The binder covered a long surface on a zinc ribbon domain-containing protein from Oscillospiraceae, running from the hydrophobic face of the N-terminal helix, across the helical stretch that follows, to a strand and loop near the C-terminus. All structures and binding outcomes here were computed, and none was measured in an experiment.

Target: MNFFEELTVKVKKGAKTAVKASGDVANFTKNKMLLADLKDQIREKEMKIGHIVYCKSKEIECEYDGEDIEILCGEIESLKGKIADVELEINEFKNAKICENCGAASNKNNDYCPKCGHKF

Starting design, a 76-residue minibinder: SDKYEKKLIKLIKFLRKKAKKDPKARRIVAYYRKKFYKAVKEGNDKKIMIIILLLFYEAADDIDIFSFFDDDDDDQ

Folding the sequences together gives this model.
Amino acid sequence: MNFFEELTVKVKKGAKTAVKASGDVANFTKNKMLLADLKDQIREKEMKIGHIVYCKSKEIECEYDGEDIEILCGEIESLKGKIADVELEINEFKNAKICENCGAASNKNNDYCPKCGHKF
Amino acid sequence: SDKYEKKLIKLIKFLRKKAKKDPKARRIVAYYRKKFYKAVKEGNDKKIMIIILLLFYEAADDIDIFSFFDDDDDDQ
């Protein structure tokens, strides 16, 4: 069994532990996933807007009848605001030293983990 | 099913593909592979998950999030 297959096995067995895994590295991974989800939501709403405009241009029925472009635009702007907040959190974490024992983020100048005492 | 678990599995698939093409990603994978197997031998499930998350943190720091979600293609 290769390394990536063993990673998959451990993730499948440790899914509850991964959700409960404390430490800043778990929060960083969650923030990366949230960022991807927010961007995907924007892409979906932009696709709907584009389809509505295309259908209007061709004078054909739109699959997204009842969707309002102004409402979709407002939702996109709200999502962009959330993306900016998540990106700030990700960037703050980027320069951290991460404890291999507990997953806590630390100042790069620390010789020991401030949470669990593990020597870097 | 667990949405978090599914996303972690997608990250593993993406990392496998990246390590085929990117020498930096390959070196990071090799480093954490050693730590992973040491943690498995110790039976320390918490440390195993921390090492997996560290692997993603180190290897995925320059990944375009859009490319990550489009990485379902079978390359062989």

The binder's first two helices gathered around target Phe3, Phe4 and Leu7, while its third reached target Val25, Thr29, Ile98 and Glu100. Each variant was made from the best design so far and compared with it, and swaps were carried forward only when predicted binding improved.

The first variant put valine in place of Tyr37, a second-helix residue that lay against target Phe3 and hydrogen-bonded to target Glu6. The change was predicted to be neutral for binding. Valine made no lasting contact, which suggested that the tyrosine's interactions were dispensable here.

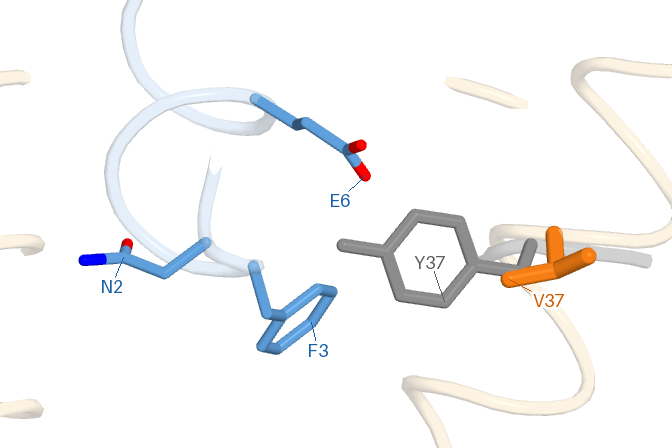
Valine (orange) in place of Tyr37 (gray), with target Asn2, Phe3 and Glu6 (blue). Dashes in these pictures mark polar contacts in a single prediction; the description keeps to bonds found in a majority of the models.

Next came valine in place of Ile12, methionine in place of Leu15, and arginines in place of Lys35 and Ile48. Ile12 had touched target Phe4, Leu7, Thr8 and Val11, and the others target Phe4, Glu100 and Lys10, respectively. Predicted affinity went down. Valine reached only target Phe4 and Leu7, and Arg48 sat near the like charge of target Lys10. Either thinner packing or repulsion could have been responsible.

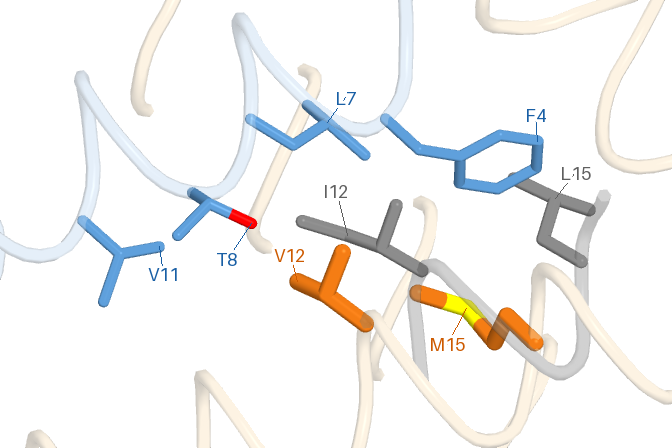
Valine and methionine in place of Ile12 and Leu15, with target Phe4, Leu7, Thr8 and Val11.

Glutamine was then tried in place of Leu8, which rested on target Val11 and Met33 from the first helix. The swap was expected to improve binding and was kept. Glutamine held both contacts, while binder Lys7 left target Met33 for a salt bridge with target Asp37 and binder Leu11 met that methionine. The benefit may have come from this rearrangement.

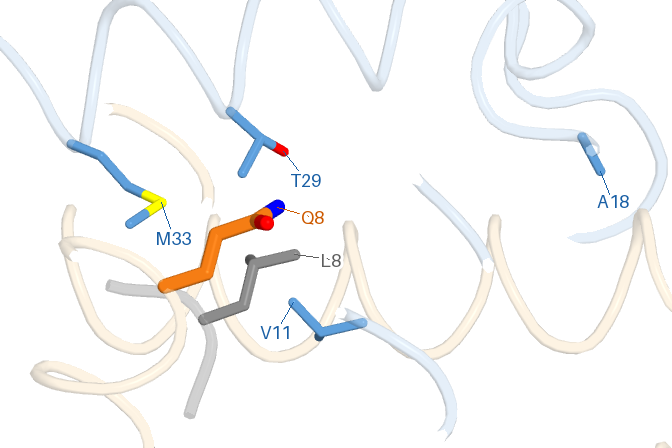
Glutamine in place of Leu8, with target Val11, Ala18, Thr29 and Met33.

Phenylalanine in place of Tyr4 removed the hydroxyl from a first-helix ring lying against target Lys30 and Met33. Basically, predicted binding went nowhere. The ring kept both partners and added target Val19, so the hydroxyl seemed unimportant.

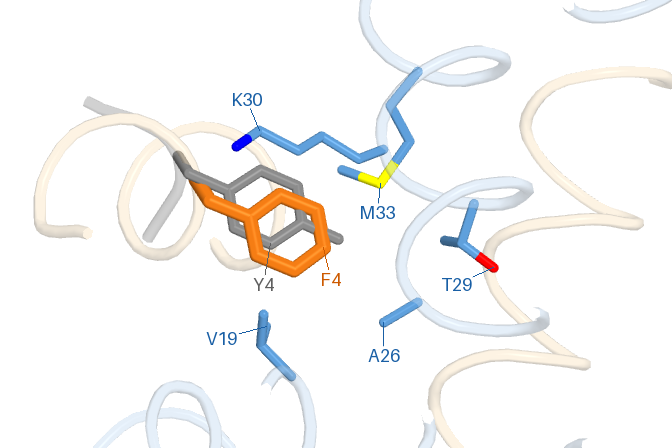
Phenylalanine in place of Tyr4, with target Val19, Lys30 and Met33.

Arginine in place of Lys13 altered a first-helix position with no stable target contact. Against this target, the swap had no appreciable computed effect. Arginine found no partner either, and left the charge unchanged.

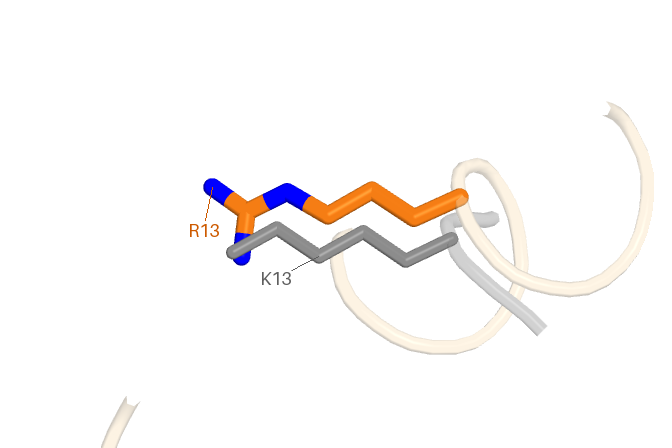
Arginine in place of Lys13, with no target residue near enough to draw.

Early in the third helix, glutamine went in place of Lys46, which had leaned on target Ala21. Relative to the best design so far, the predicted outcome was a wash. Glutamine made the same contact, which apparently needed no positive charge.

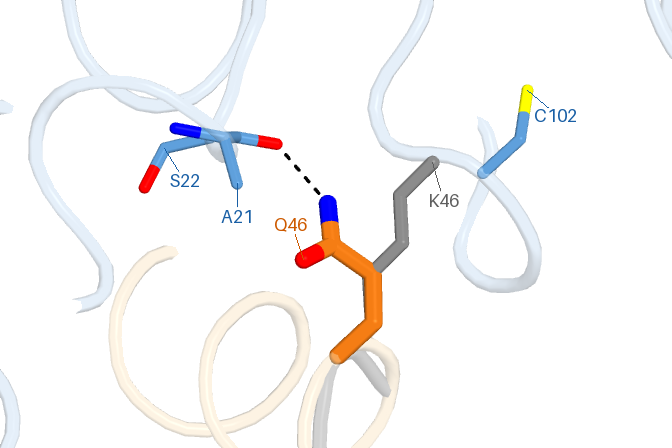
Glutamine in place of Lys46, with target Ala21, Ser22 and Cys102.

Another variant had phenylalanines in place of Leu11 and Ile63, methionine in place of Leu15, and leucine in place of Phe36. Leu11 had touched target Met33, Ile63 and Leu15 had grazed target Ala36 and Phe4, and Phe36 had spanned target Phe3, Glu6, Leu7 and Lys10. The changes were predicted to hurt binding badly. Leu36 retained only target Phe3, and binder Tyr37 lost its hydrogen bond. Losing the broad second-helix ring was a plausible cause, though it was not tested alone.

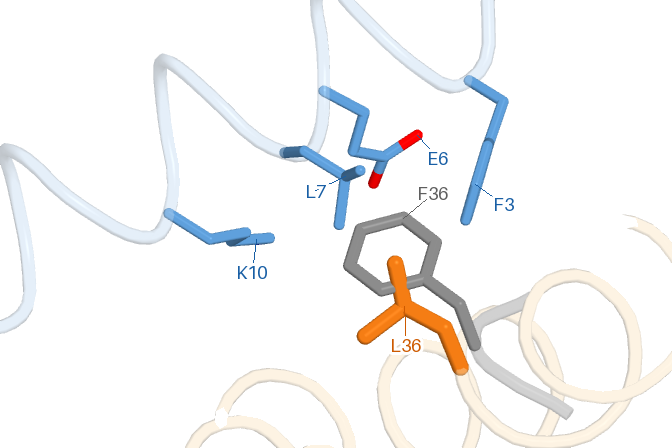
Leucine in place of Phe36, with target Phe3, Glu6, Leu7 and Lys10.

Leucines in place of Ile12 and Tyr57 came with methionine in place of Arg16 and lysine in place of Leu54. Ile12 and Arg16 had shared target Phe4, Leu54 had covered target Val25, Ile98 and Glu100, and Tyr57 had met target Phe28, Thr29, Lys32 and Ile98. Predicted affinity dropped sharply. The binder could not be placed reliably, leaving no contacts to interpret, but a charge at the largely hydrophobic site of Leu54 was one suspect.

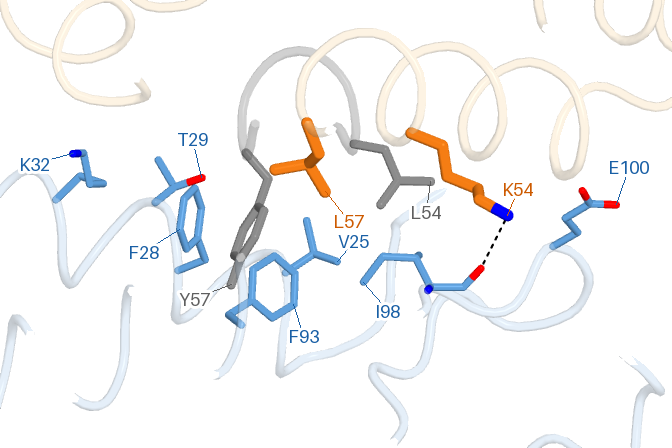
Leucine and lysine in place of Tyr57 and Leu54, with target Val25, Phe28, Ile98 and Glu100.

Glycine in place of Arg16 was paired with arginine in place of Lys47. Arg16 had lain against target Phe4, and Lys47 had brushed target Glu100 and Asn101. The pair was expected to weaken binding. Arg47 gained a hydrogen bond to target Asn101, but glycine hardly reached target Phe4 and binder Tyr57 lost target Thr29. The lost packing may have outweighed the new bond.

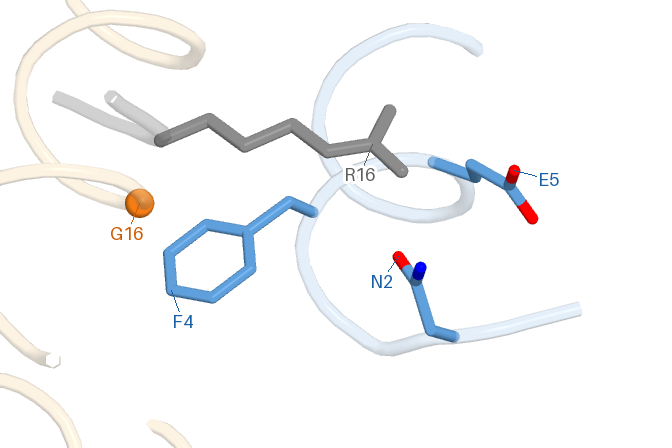
Glycine in place of Arg16, with target Asn2, Phe4 and Glu5.

Glycine in place of Arg16, beside target Phe4, was also combined with alanine in place of Tyr57, which had contacted target Phe28, Thr29, Lys32 and Ile98. This pushed predicted binding upward, and both swaps were kept. Alanine held all those partners but Ile98, while glycine again made little contact. Since the glycine had also appeared in a losing variant, alanine was the likelier contributor, perhaps letting the third helix settle more easily. The contacts alone did not explain the gain.

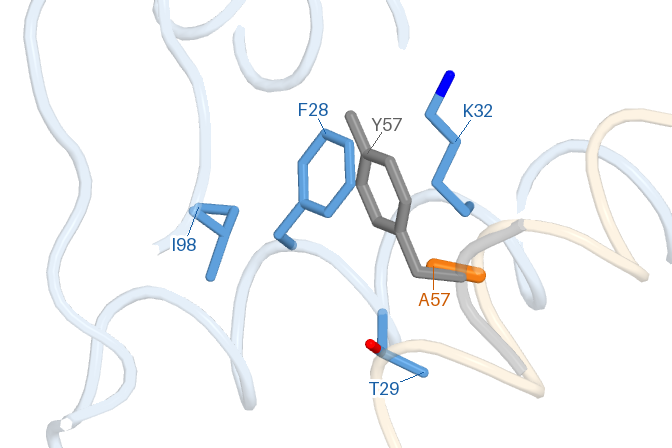
Alanine in place of Tyr57, with target Phe28, Thr29, Lys32 and Ile98.

Valines then went in place of Ile12 and Arg33, leucine in place of Val29, and isoleucine in place of Phe66. The first three had together covered target Phe3, Phe4 and Leu7, while Phe66, in the binder's tail, touched target Ala36. The combination was computed to be strongly unfavorable. No dependable bound arrangement emerged, possibly because so much of the surface around the target's two rings was reshaped at once.

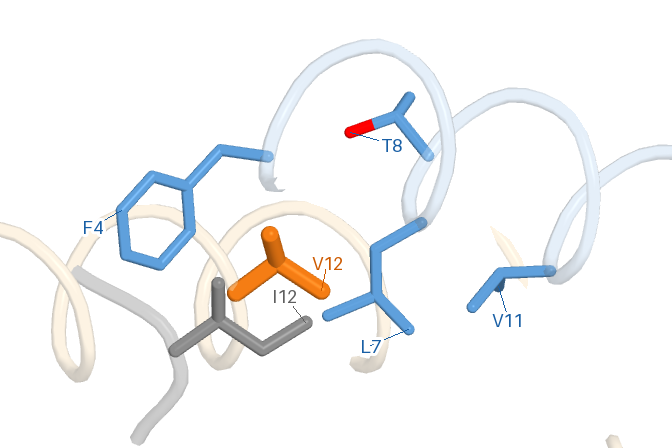
Valine in place of Ile12, with target Phe4, Leu7, Thr8 and Val11.

The next variant carried alanine in place of Gly16, arginine in place of Lys47, leucine in place of Phe56 and tyrosine in place of Phe66. The first two had made only glancing contacts, whereas Phe56 sat on target Val11 and Met33, and Phe66 on target Ala36. Compared with the best design so far, the predicted result was a draw. Ala16 and binder Leu15 engaged target Phe4, but Leu56 lost target Val11, so small effects may have cancelled.

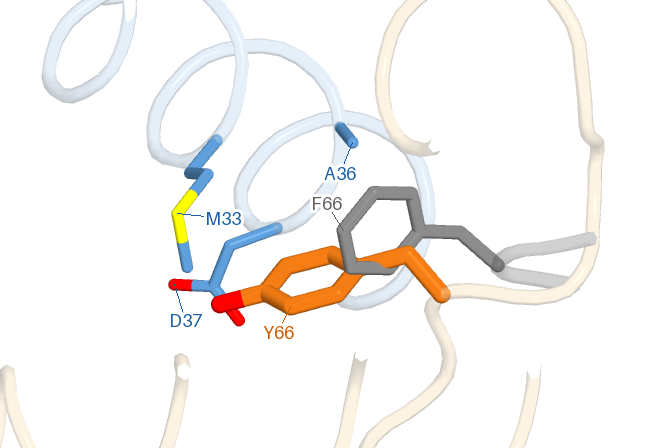
Tyrosine in place of Phe66, with target Met33, Ala36 and Asp37.

Arginine was tried alone in place of Leu54, the third-helix residue against target Val25, Ile98 and Glu100. The change was predicted to hurt binding severely, and the binder had no well-defined position on the target. Together with the earlier lysine variant, this suggested that the site needed a hydrophobic side chain and tolerated a long, positive one poorly, despite the nearby glutamate.

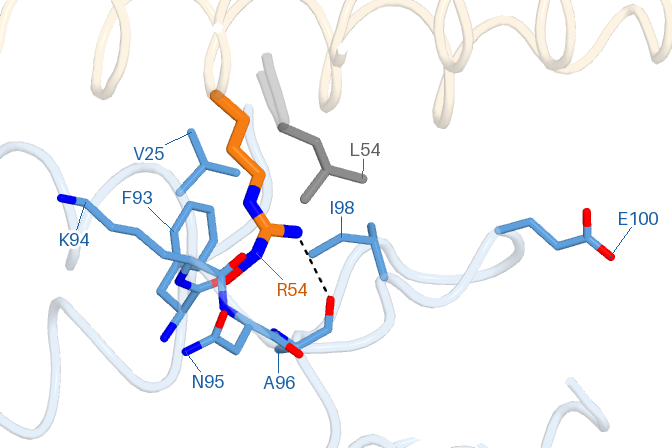
Arginine in place of Leu54, with target Val25, Phe93, Ile98 and Glu100.

Glutamine in place of Met49 came with asparagine in place of Ile50. Met49 had skimmed target Lys10, Gly14 and Ala18, and Ile50 had rested on target Glu100, Cys102 and Gly103. Predicted affinity stayed about level. Gln49 met target Ala21, and Asn50 hydrogen-bonded to target Ser22 and the backbone of target Glu100, while binder Tyr31 lost its bond to that glutamate. The new bonds perhaps only repaid what was given up.

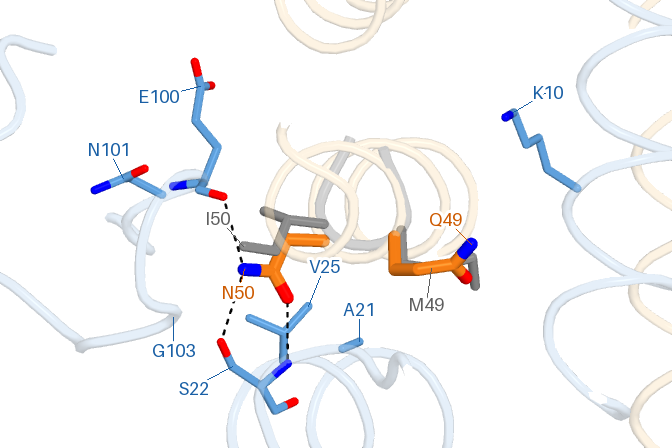
Asparagine and glutamine in place of Ile50 and Met49, with target Ala21, Ser22 and Glu100.

Then came aspartate in place of Glu5, threonine in place of Ile9, isoleucine in place of Leu53 and glutamine in place of Ala57. The first two had touched target Lys12, Leu53 target Val25, Ala26 and Thr29, and Ala57 target Phe28, Thr29 and Lys32. These swaps were expected to weaken binding greatly. The binder shifted, Ile53 kept only target Val25, and binder Lys7 lost its salt bridge. Altered branching and added bulk may have unseated the third helix, though no swap was isolated.

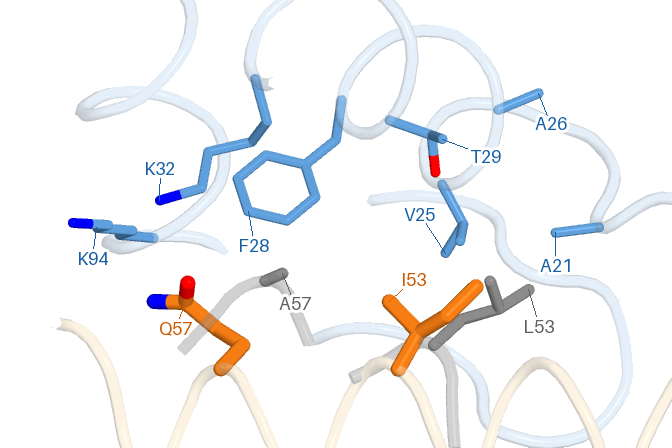
Isoleucine and glutamine in place of Leu53 and Ala57, with target Val25, Phe28, Thr29 and Lys94.

Lysine in place of Glu5 was combined with methionine in place of Leu15, alanine in place of Val29 and threonine in place of Lys46. Glu5 had met target Lys12 and Val29 target Phe3 and Phe4, while the others made marginal contacts. The set drove predicted binding far downward. Lys5 bonded to the backbone of target Lys12 and Met15 met target Phe4, but Ala29 scarcely reached either ring. That gap, or the positive charge beside a target lysine, could have been costly.

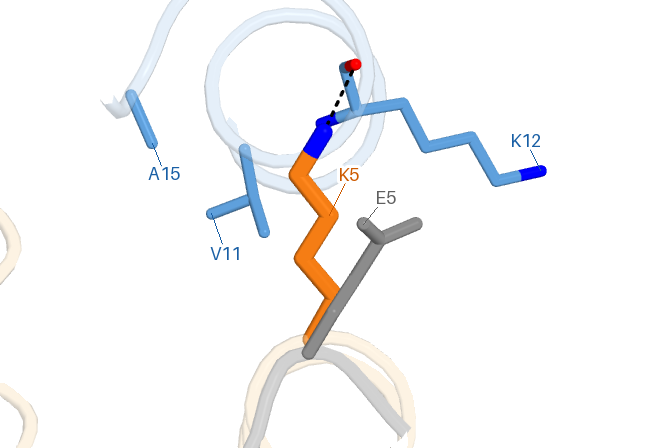
Lysine in place of Glu5, with target Val11, Lys12 and Ala15.

A third-helix variant put glutamine in place of Lys46, arginine in place of Lys47, and asparagines in place of Ile50 and Asp62. The lysines had grazed the target's Glu100 to Cys102 loop, Ile50 had lain against it, and Asp62 had no regular partner. The combination was computed to be favorable, and all four swaps were kept. Gln46 hydrogen-bonded to the backbone of target Cys102, Asn50 to that of target Glu100 and Asn101, and Arg47 formed a salt bridge with target Glu100. In the tail, binder Asp64 paired with target Arg43. The three loop-facing swaps had each appeared before without a gain, so they may have worked together, although a role for Asn62 could not be excluded.

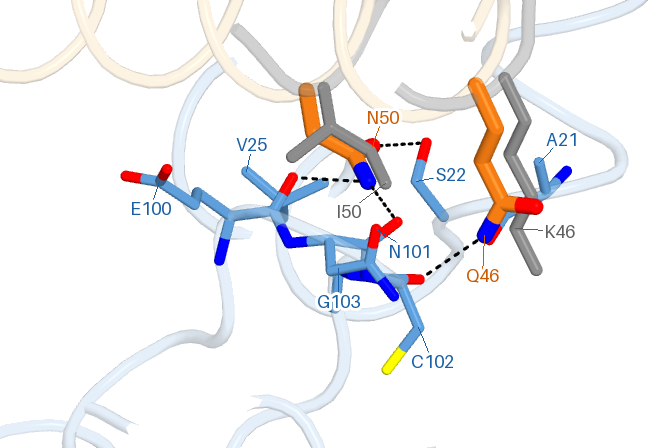
Asparagine and glutamine in place of Ile50 and Lys46, with target Glu100, Asn101 and Cys102.

Phenylalanine in place of Tyr4, which lay on target Lys30 and Met33, returned alongside arginine in place of Lys17, which had no steady partner. Against the best design so far, the predicted outcome was a wash. The ring kept its contacts and Arg17 made none, again suggesting that the hydroxyl mattered little.

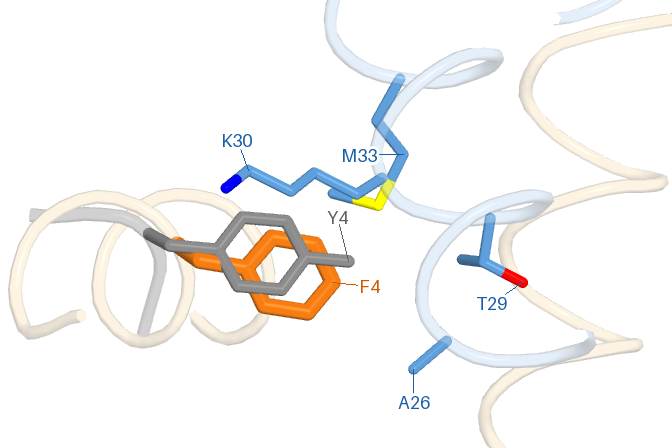
Phenylalanine in place of Tyr4, with target Ala26, Thr29, Lys30 and Met33.

The best design overall carried Gln8, Gly16, Gln46, Arg47, Asn50, Ala57 and Asn62. It was predicted to bind far better than the start, with a confidently modelled interface.

Final design: SDKYEKKQIKLIKFLGKKAKKDPKARRIVAYYRKKFYKAVKEGNDQRIMNIILLLFAEAADNIDIFSFFDDDDDDQ

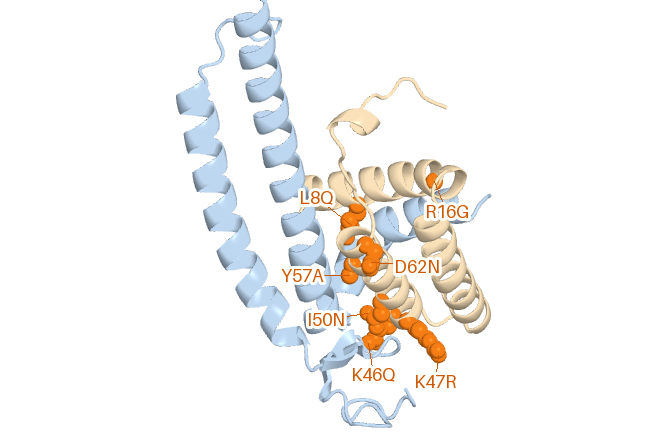
The final complex, with the target pale blue, the binder pale orange and the side chains that differ from the start as orange spheres.

The predictions favored close hydrophobic cover of target Phe3, Phe4 and Leu7 by binder Ile12, Val29 and Phe36, although that evidence came from combined swaps. On the binder's third helix they favored leucine at 54 most clearly, and probably leucine at 53 with a small residue at 57. Polar side chains suited binder position 8, where glutamine helped by itself, and positions 46, 47 and 50, where glutamine, arginine and asparagine together engaged the target's Glu100 loop. The predictions argued against positive charge at binder position 54 and, less certainly, at 5 and 48 beside target lysines, and against shrinking the side chains that enclosed the target's N-terminal phenylalanines.